The surface that the binder covered on the tail fiber assembly protein was built mostly from beta strands. It offered a stretch of backbone for strand pairing, a hydrophobic patch of tyrosine, leucine and phenylalanine, and a scattering of polar and charged side chains.

The target sequence was: MNYKQFYTYDENGDYLETILVFEDEKGLINQPKNSTNIEPSIIENGIARAMYYPKWDGSIWKEDKERWESENPIIPAEKTEIEKLREELLLTQEALAALFESNLG

The starting design, a minibinder of 75 residues, was: SERRRARRMARRAYREAERRGYGPNRFLIKIKLLGPGGREVTVREQLSEDELVELIMDFMRRYGEPEVRVEPRPN

Folding the sequences together gives this model.
């Protein structure tokens, strides 16, 4: 079974999805409109990874890392729900210990 | 075996489509490659079970065991 992967984009060049295209009845693999066989990946420190928000410019994919960072900002450390619950538990345990100590009289 | 695992994935996907009421040619097969840099790949053609098994096996050999799911075909 013969197929190729194609990487589609919208009218602005923004990546949409990866699709498989199989041979038709004539044995041809028909490239979809608004697609390329070039994978939207980037090499960072010698290691390949998928691009964030790939944008096709007509010949290559370019990463819109600024868009990714603006939509996924590094939020100053915010306690997770688990961290919040652990802190509340600790405070409760300390309060109970203090209460028990005050009642030992 | 590899083929038996692939057939279970394919049958599970088609049973899910039937359970959700998707008619023939009214759903898409999505194959998600697990691991670093994995992408979800869409199969727009309606494959036979045997064809999907062969495709899943090809993915297993190249990328490791994938997840296979279905979703409704857009208009």

All structures here were predicted, and each verdict on binding was computed from them rather than measured.

At the start, the binder's second strand paired with the target through backbone hydrogen bonds from T42 to target T18 and L20. Binder V41, V43, L55 and F59 gathered around target L20, while the binder's second helix reached target M1, Y3 and Q5. Each design altered the best binder so far, called the parent.

The first change, D58W, put tryptophan in place of a second-helix aspartate that hydrogen-bonded to target Y3. By the model, this design was far less likely to bind. It could not be placed reliably on the target, so its contacts were unknown. Losing the hydrogen bond and adding a bulky ring may both have contributed.

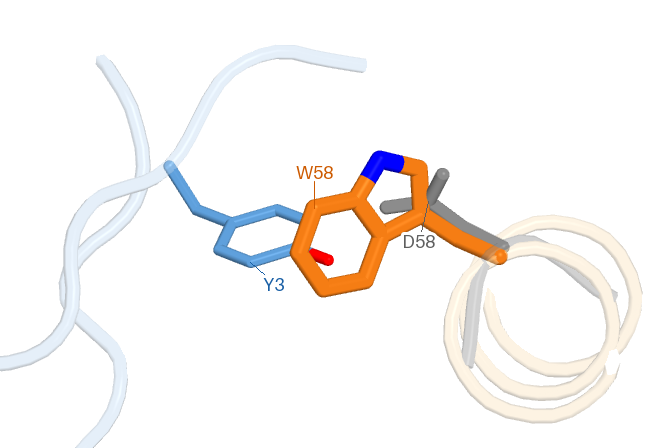
Binder change D58W is overlaid on the parent's pose beside target Y3, with the old side chain gray, the new one orange and the target blue. These views use one predicted model apiece and draw its polar contacts as dashes; the discussion ignores those that don't recur across predictions.

F59Y added a hydroxyl to the neighboring helix residue, whose ring lay against target Y3 and L20. The predicted likelihood of binding stayed about the same, and the parent was kept. The tyrosine only grazed target Y3 and Q5, and binder Y63 lost its hydrogen bond to Q5. New contacts from binder V41 and L55 may have compensated.

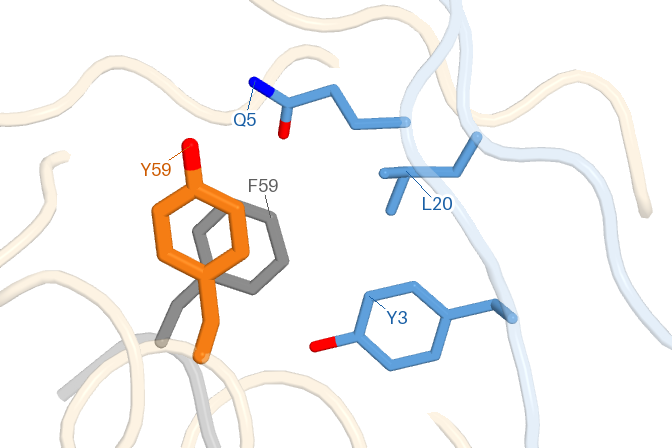
Binder change F59Y is shown with target Y3, Q5 and L20.

F59N exchanged the same ring over target Y3 and L20 for a small amide. The model judged this design less likely to bind. Asparagine made no lasting contact, and the bond from binder Y63 to target Q5 vanished again. Since the tyrosine design had tolerated that loss, the missing aromatic bulk was the likelier cause.

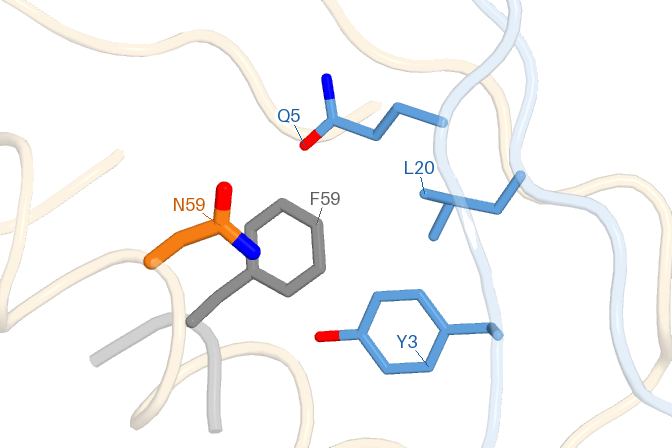
Binder change F59N is shown with target Y3, Q5 and L20.

On the binder's second strand, V41T altered a valine resting against target T18 and L20. Binding was about as likely as before in the model, and the change was not retained. Threonine kept both contacts, reached target I19 and hydrogen-bonded to target Q5, although binder T42 lost its bond to target E17. Its valine-like branched shape probably let it fill the same space.

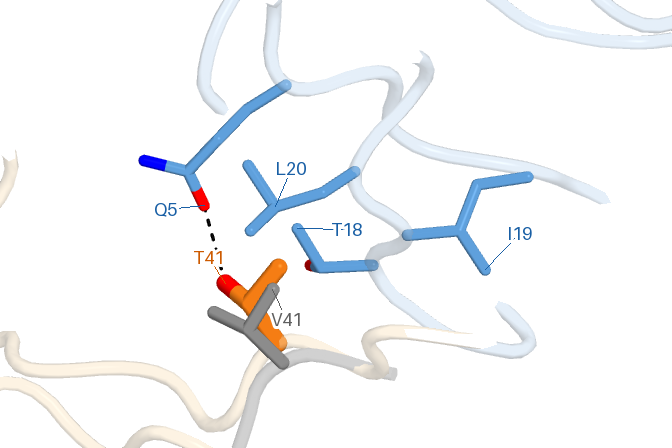
Binder change V41T appears among target Q5, T18, I19 and L20.

G37L gave a side chain to a binder loop glycine that had no stable contact with the target. This design was more likely to bind, by the model, and became the parent. The leucine settled against target A48 and R49, and binder P36 gained a backbone hydrogen bond with target A50. The benefit plausibly came from extending the interface with both nonpolar contact and backbone pairing.

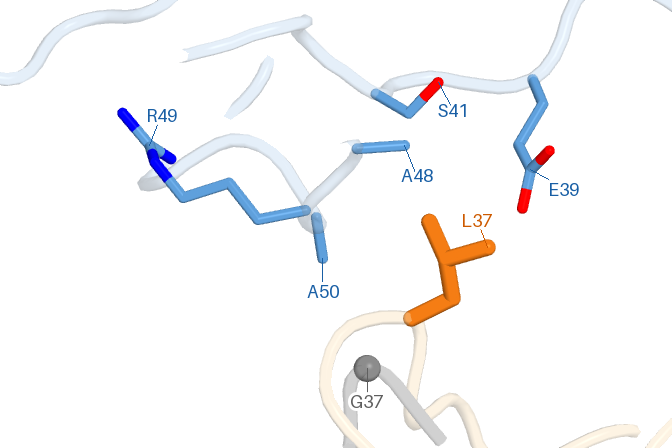
Binder change G37L is shown near target E39, S41, A48, R49 and A50.

R44K swapped one positive residue for another in the loop after the binder's second strand, where arginine formed a salt bridge with target E17. The model saw little difference in the likelihood of binding, so arginine stayed. Lysine preserved the bridge and touched target I19, suggesting that either cation could serve.

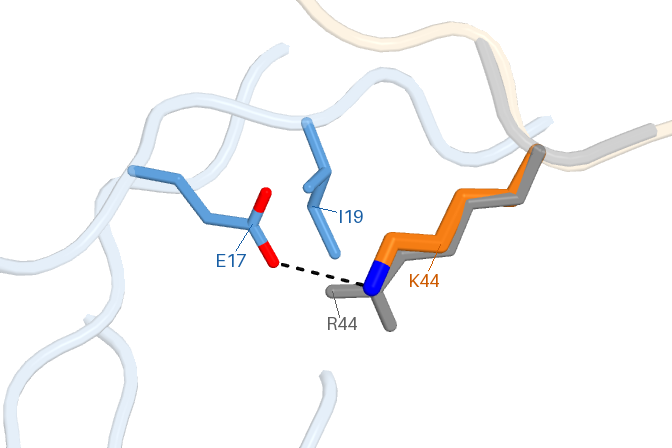
Binder change R44K is drawn with target E17 and I19.

The next design combined T42I on the pairing strand with L55I, D58Y and F59Q on the second helix. In the parent, the threonine side chain hydrogen-bonded to target E17, the leucine and phenylalanine covered target Y3 and L20, and the aspartate only brushed Y3. The combination was predicted to be less likely to bind and was dropped. Binder I42 kept the strand pairing, I55 spread to target M1 and F22, and Y58 scarcely met target Y3. Binder Q59 traded hydrophobic contact for a hydrogen bond to target Q5. Loss of the ring echoed F59N, but no single change could be blamed.

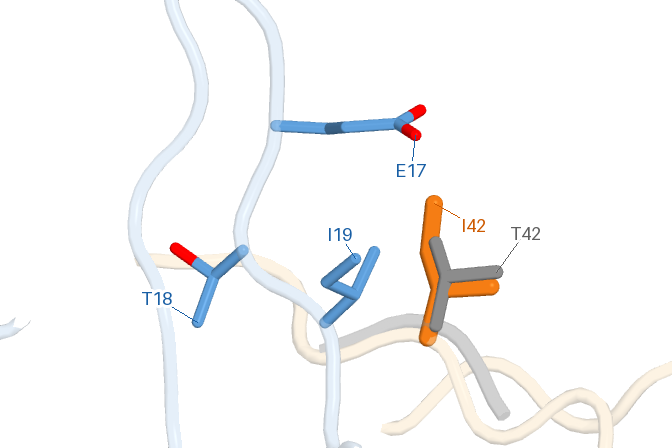
Binder change T42I, from the combined design, is shown with target E17, T18 and I19.

T42I was then made alone, removing the hydroxyl that bonded to target E17. The model rated the design more likely to bind, and the change was carried forward with G37L. Isoleucine lay against E17 and kept the backbone bonds to target T18 and L20, though binder Y63 let go of target Q5. Its strong preference for strands and its larger nonpolar surface may have favored the pairing. The preceding setback therefore seemed to lie among the helix changes.

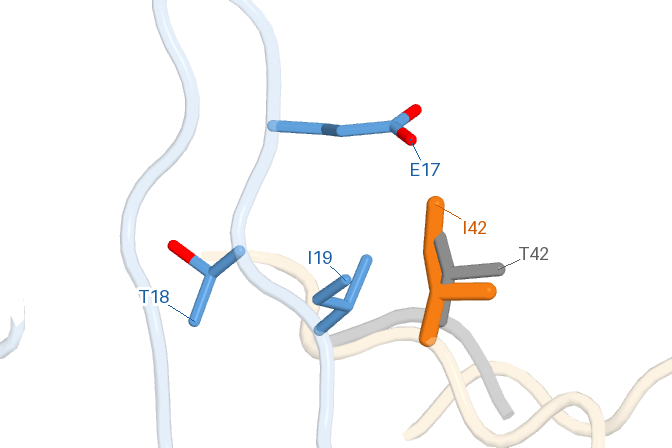
Binder change T42I on its own is shown with target E17, T18 and I19.

K30L replaced a lysine on the binder's first strand, which had formed a salt bridge with target E17 at the start but had no persistent contact in the current parent. Binding became far less likely in the model, which found no dependable placement for the design. The parent's contacts did not explain this result.

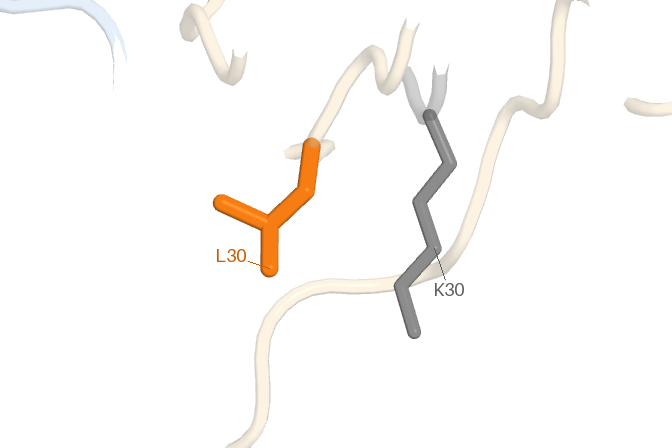
Binder change K30L is overlaid on the parent's pose, with no target residue near enough to draw.

In the binder's first helix, E2L replaced a glutamate that lay away from the target. The design was about as likely to bind as its parent, by the model, and was not kept. Leucine made no contact either, consistent with a position outside the interface.

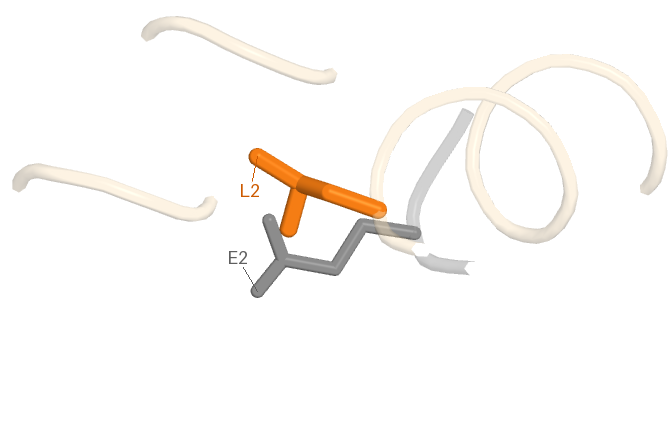
Binder change E2L is shown with no target residue close enough to include.

V41F placed an aromatic ring on the pairing strand, where the valine now touched target Q5, T18 and L20. The predicted chance of binding fell. Phenylalanine reached the same residues, but the binder shifted, and its P36 and L37 lost contacts with target A48, R49 and A50, including the backbone bond. As threonine had been tolerated, the site appeared to limit size more than polarity.

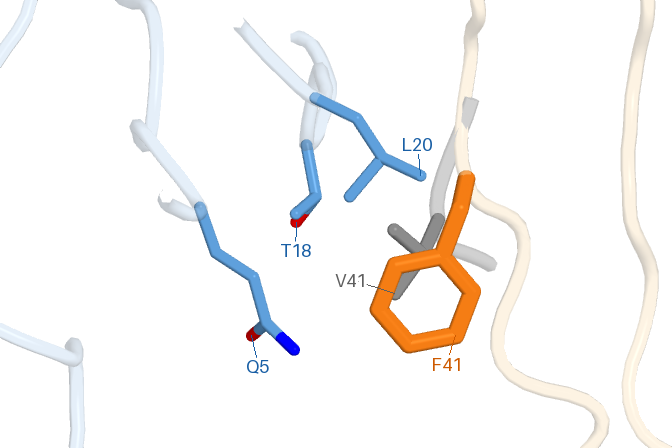
Binder change V41F appears beside target Q5, T18 and L20.

Another design joined L28T, E45R, R62Q and E71G. Binder E45, in a loop, leaned on target F22, and R62, in the second helix, brushed target Y3. Binder L28 and E71, on the first and third strands, had no regular target partners. Together the changes made binding more likely, by the model, and all four passed into the parent. Each position kept much the same contacts, while binder Y63 regained its bond to target Q5 and binder I42 lost touch with target E17. Arginine can lie favorably against an aromatic ring such as F22, but no design isolated the source of the gain.

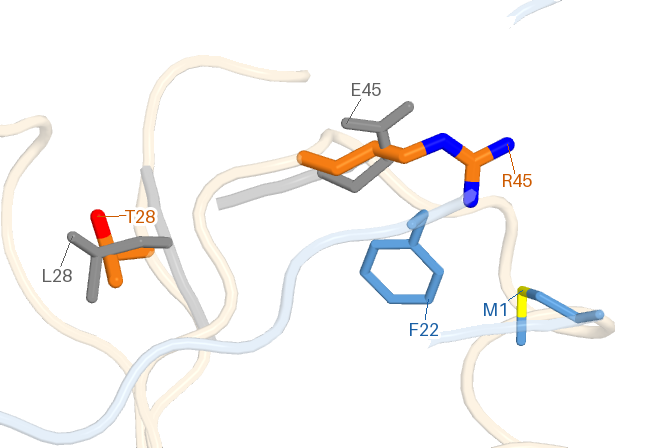
Binder changes E45R and L28T are shown with target M1 and F22.

L55Q put an amide in the second helix, where leucine covered target Y3 and L20. The model found this design less likely to bind. Glutamine held both contacts, and binder Q62 even gained a hydrogen bond to Y3. The cost probably lay in drawing a polar group out of water into a hydrophobic patch.

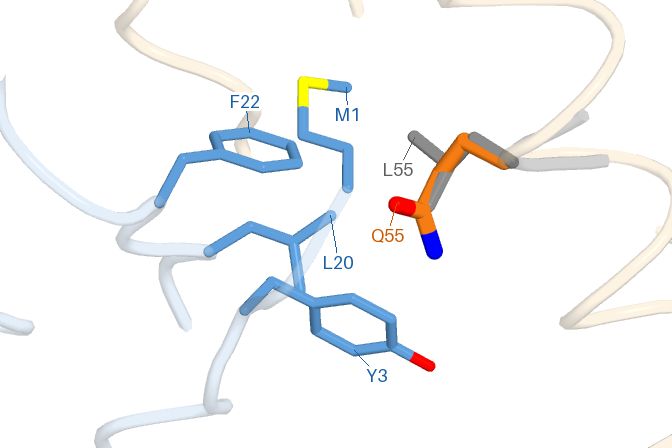
Binder change L55Q is drawn with target M1, Y3, L20 and F22.

R39F replaced a binder loop arginine that stretched along target Y7 and T18 and formed a salt bridge with target E39. The computed likelihood of binding dropped sharply. Phenylalanine touched target E39, P40 and A50 instead, and binder Y63 lost its bond to target Q5. A neutral ring apparently could not replace the arginine's reach and charge.

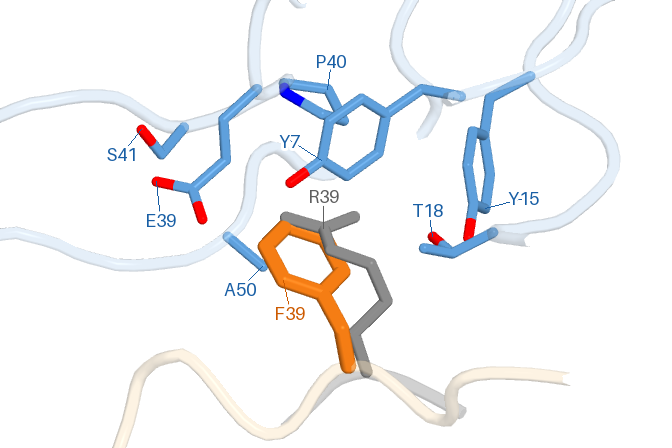
Binder change R39F is shown among target Y7, Y15, T18, E39, P40, S41 and A50.

L55F enlarged the helix leucine over target Y3 and L20 while keeping it hydrophobic. By the model, the design was far less likely to bind. No trustworthy arrangement of the complex emerged. Taken with L55Q, this suggested that the site required a particular size and shape as well as nonpolar character.

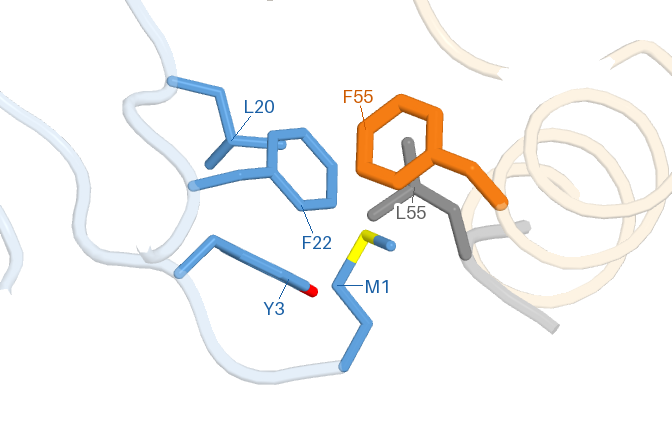
Binder change L55F is drawn with target M1, Y3, L20 and F22.

P36Y altered the loop proline that rested on target R49 and shared a backbone hydrogen bond with target A50. The prediction made binding much less likely. Tyrosine hydrogen-bonded to target E39 and touched A50, but the backbone bond was gone. Binder L37 left target A48, and binder R39 left target Y7 and T18. Proline's rigidity had probably held the loop in a shape that served these neighbors.

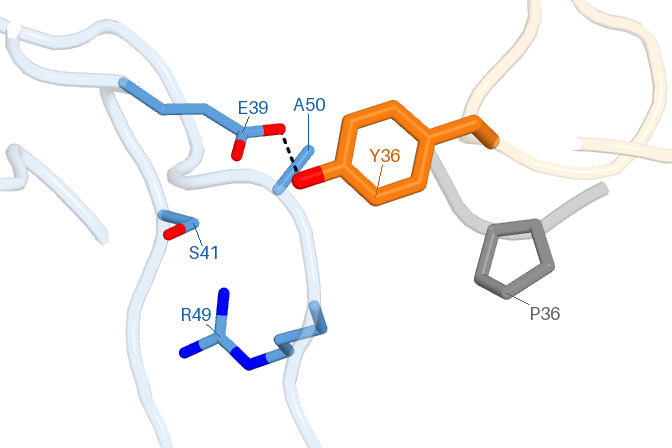
Binder change P36Y is shown with target E39, S41, R49 and A50, with the parent overlaid on the new pose.

D58L substituted a nonpolar side chain for the helix aspartate that hydrogen-bonded to target Y3. This design was less likely to bind in the model. Leucine only skimmed Y3, although contacts appeared elsewhere with target M1, E17 and I19. Together with D58W, the result pointed to a preference for a small hydrogen-bond acceptor beside the tyrosine.

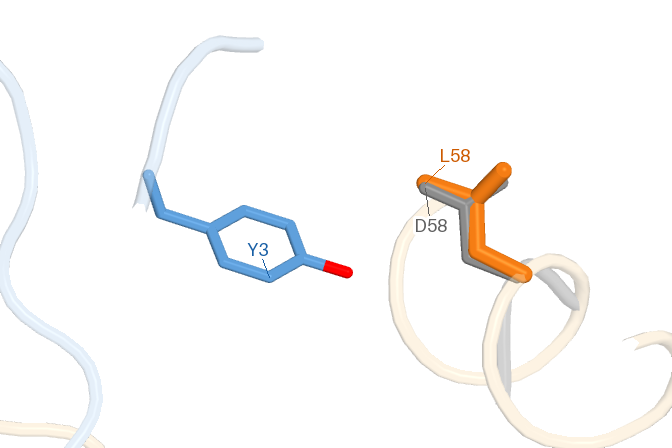
Binder change D58L is shown beside target Y3, with the parent overlaid on the new pose.

E40F and V41M on the second strand were combined with L55S and D58T on the second helix. The glutamate had lightly touched target Y15 and T18, the valine had met target T18 and L20, the leucine had covered target Y3 and L20, and the aspartate had bonded to Y3. The model judged binding far less likely and could not settle on a placement. Three of these positions had already proved sensitive, so several losses may have added up.

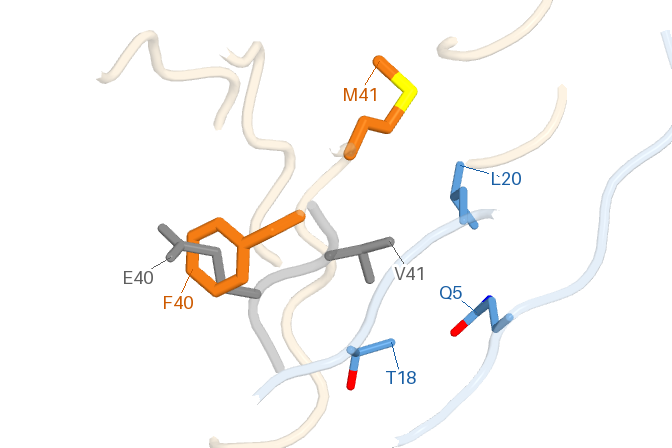
Binder changes V41M and E40F are overlaid on the parent's pose with target Q5, T18 and L20.

L37P and R45L in the binder's loops came together with E51I and L55F in its second helix. The old loop residues had contacted target A48, R49 and F22, and the helix residues target M1, Y3 and L20. This design was far less likely to bind, by the model, and its position on the target was uncertain. L55F alone had caused a large fall and may have sufficed here, leaving the effects of the others unknown.

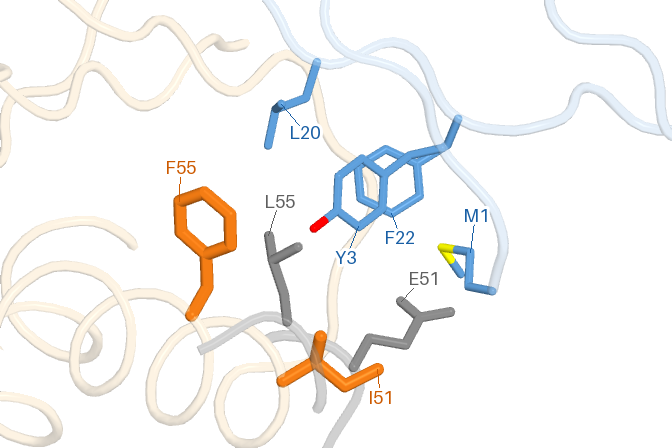
Binder changes L55F and E51I are shown with target M1, Y3, L20 and F22.

The best design carried L28T, G37L, T42I, E45R, R62Q and E71G. By the model, it was far more likely to bind than the starting design, and its interface was predicted with confidence.

Its sequence was: SERRRARRMARRAYREAERRGYGPNRFTIKIKLLGPLGREVIVRRQLSEDELVELIMDFMRQYGEPEVRVGPRPN

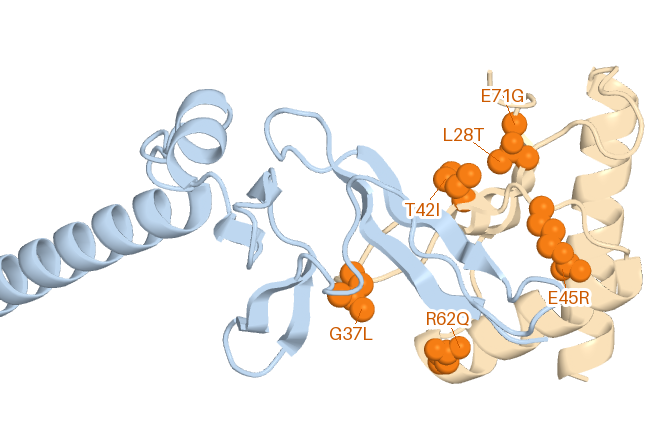
The final complex shows the target in pale blue and the binder in pale orange, with side chains that differ from the start as orange spheres.

The predictions favored a binder strand paired with target T18 and L20, with isoleucine at binder position 42 and a small branched residue at 41. Over the patch of target Y3, L20 and F22, they favored leucine at binder 55, an aromatic ring at 59 and aspartate at 58 to bond with Y3, alongside the untested binder V43 and L47. In the binder's loops, they favored proline at 36 and leucine at 37 against target A48 to A50, and arginine at 39 facing target E39, while arginine or lysine at 44 suited target E17. They disfavored large rings at binder 36, 39, 41, 55 and 58, polar amides at 55 and 59, and leucine in place of binder D58 or K30, even though that lysine made no lasting contact in the later designs.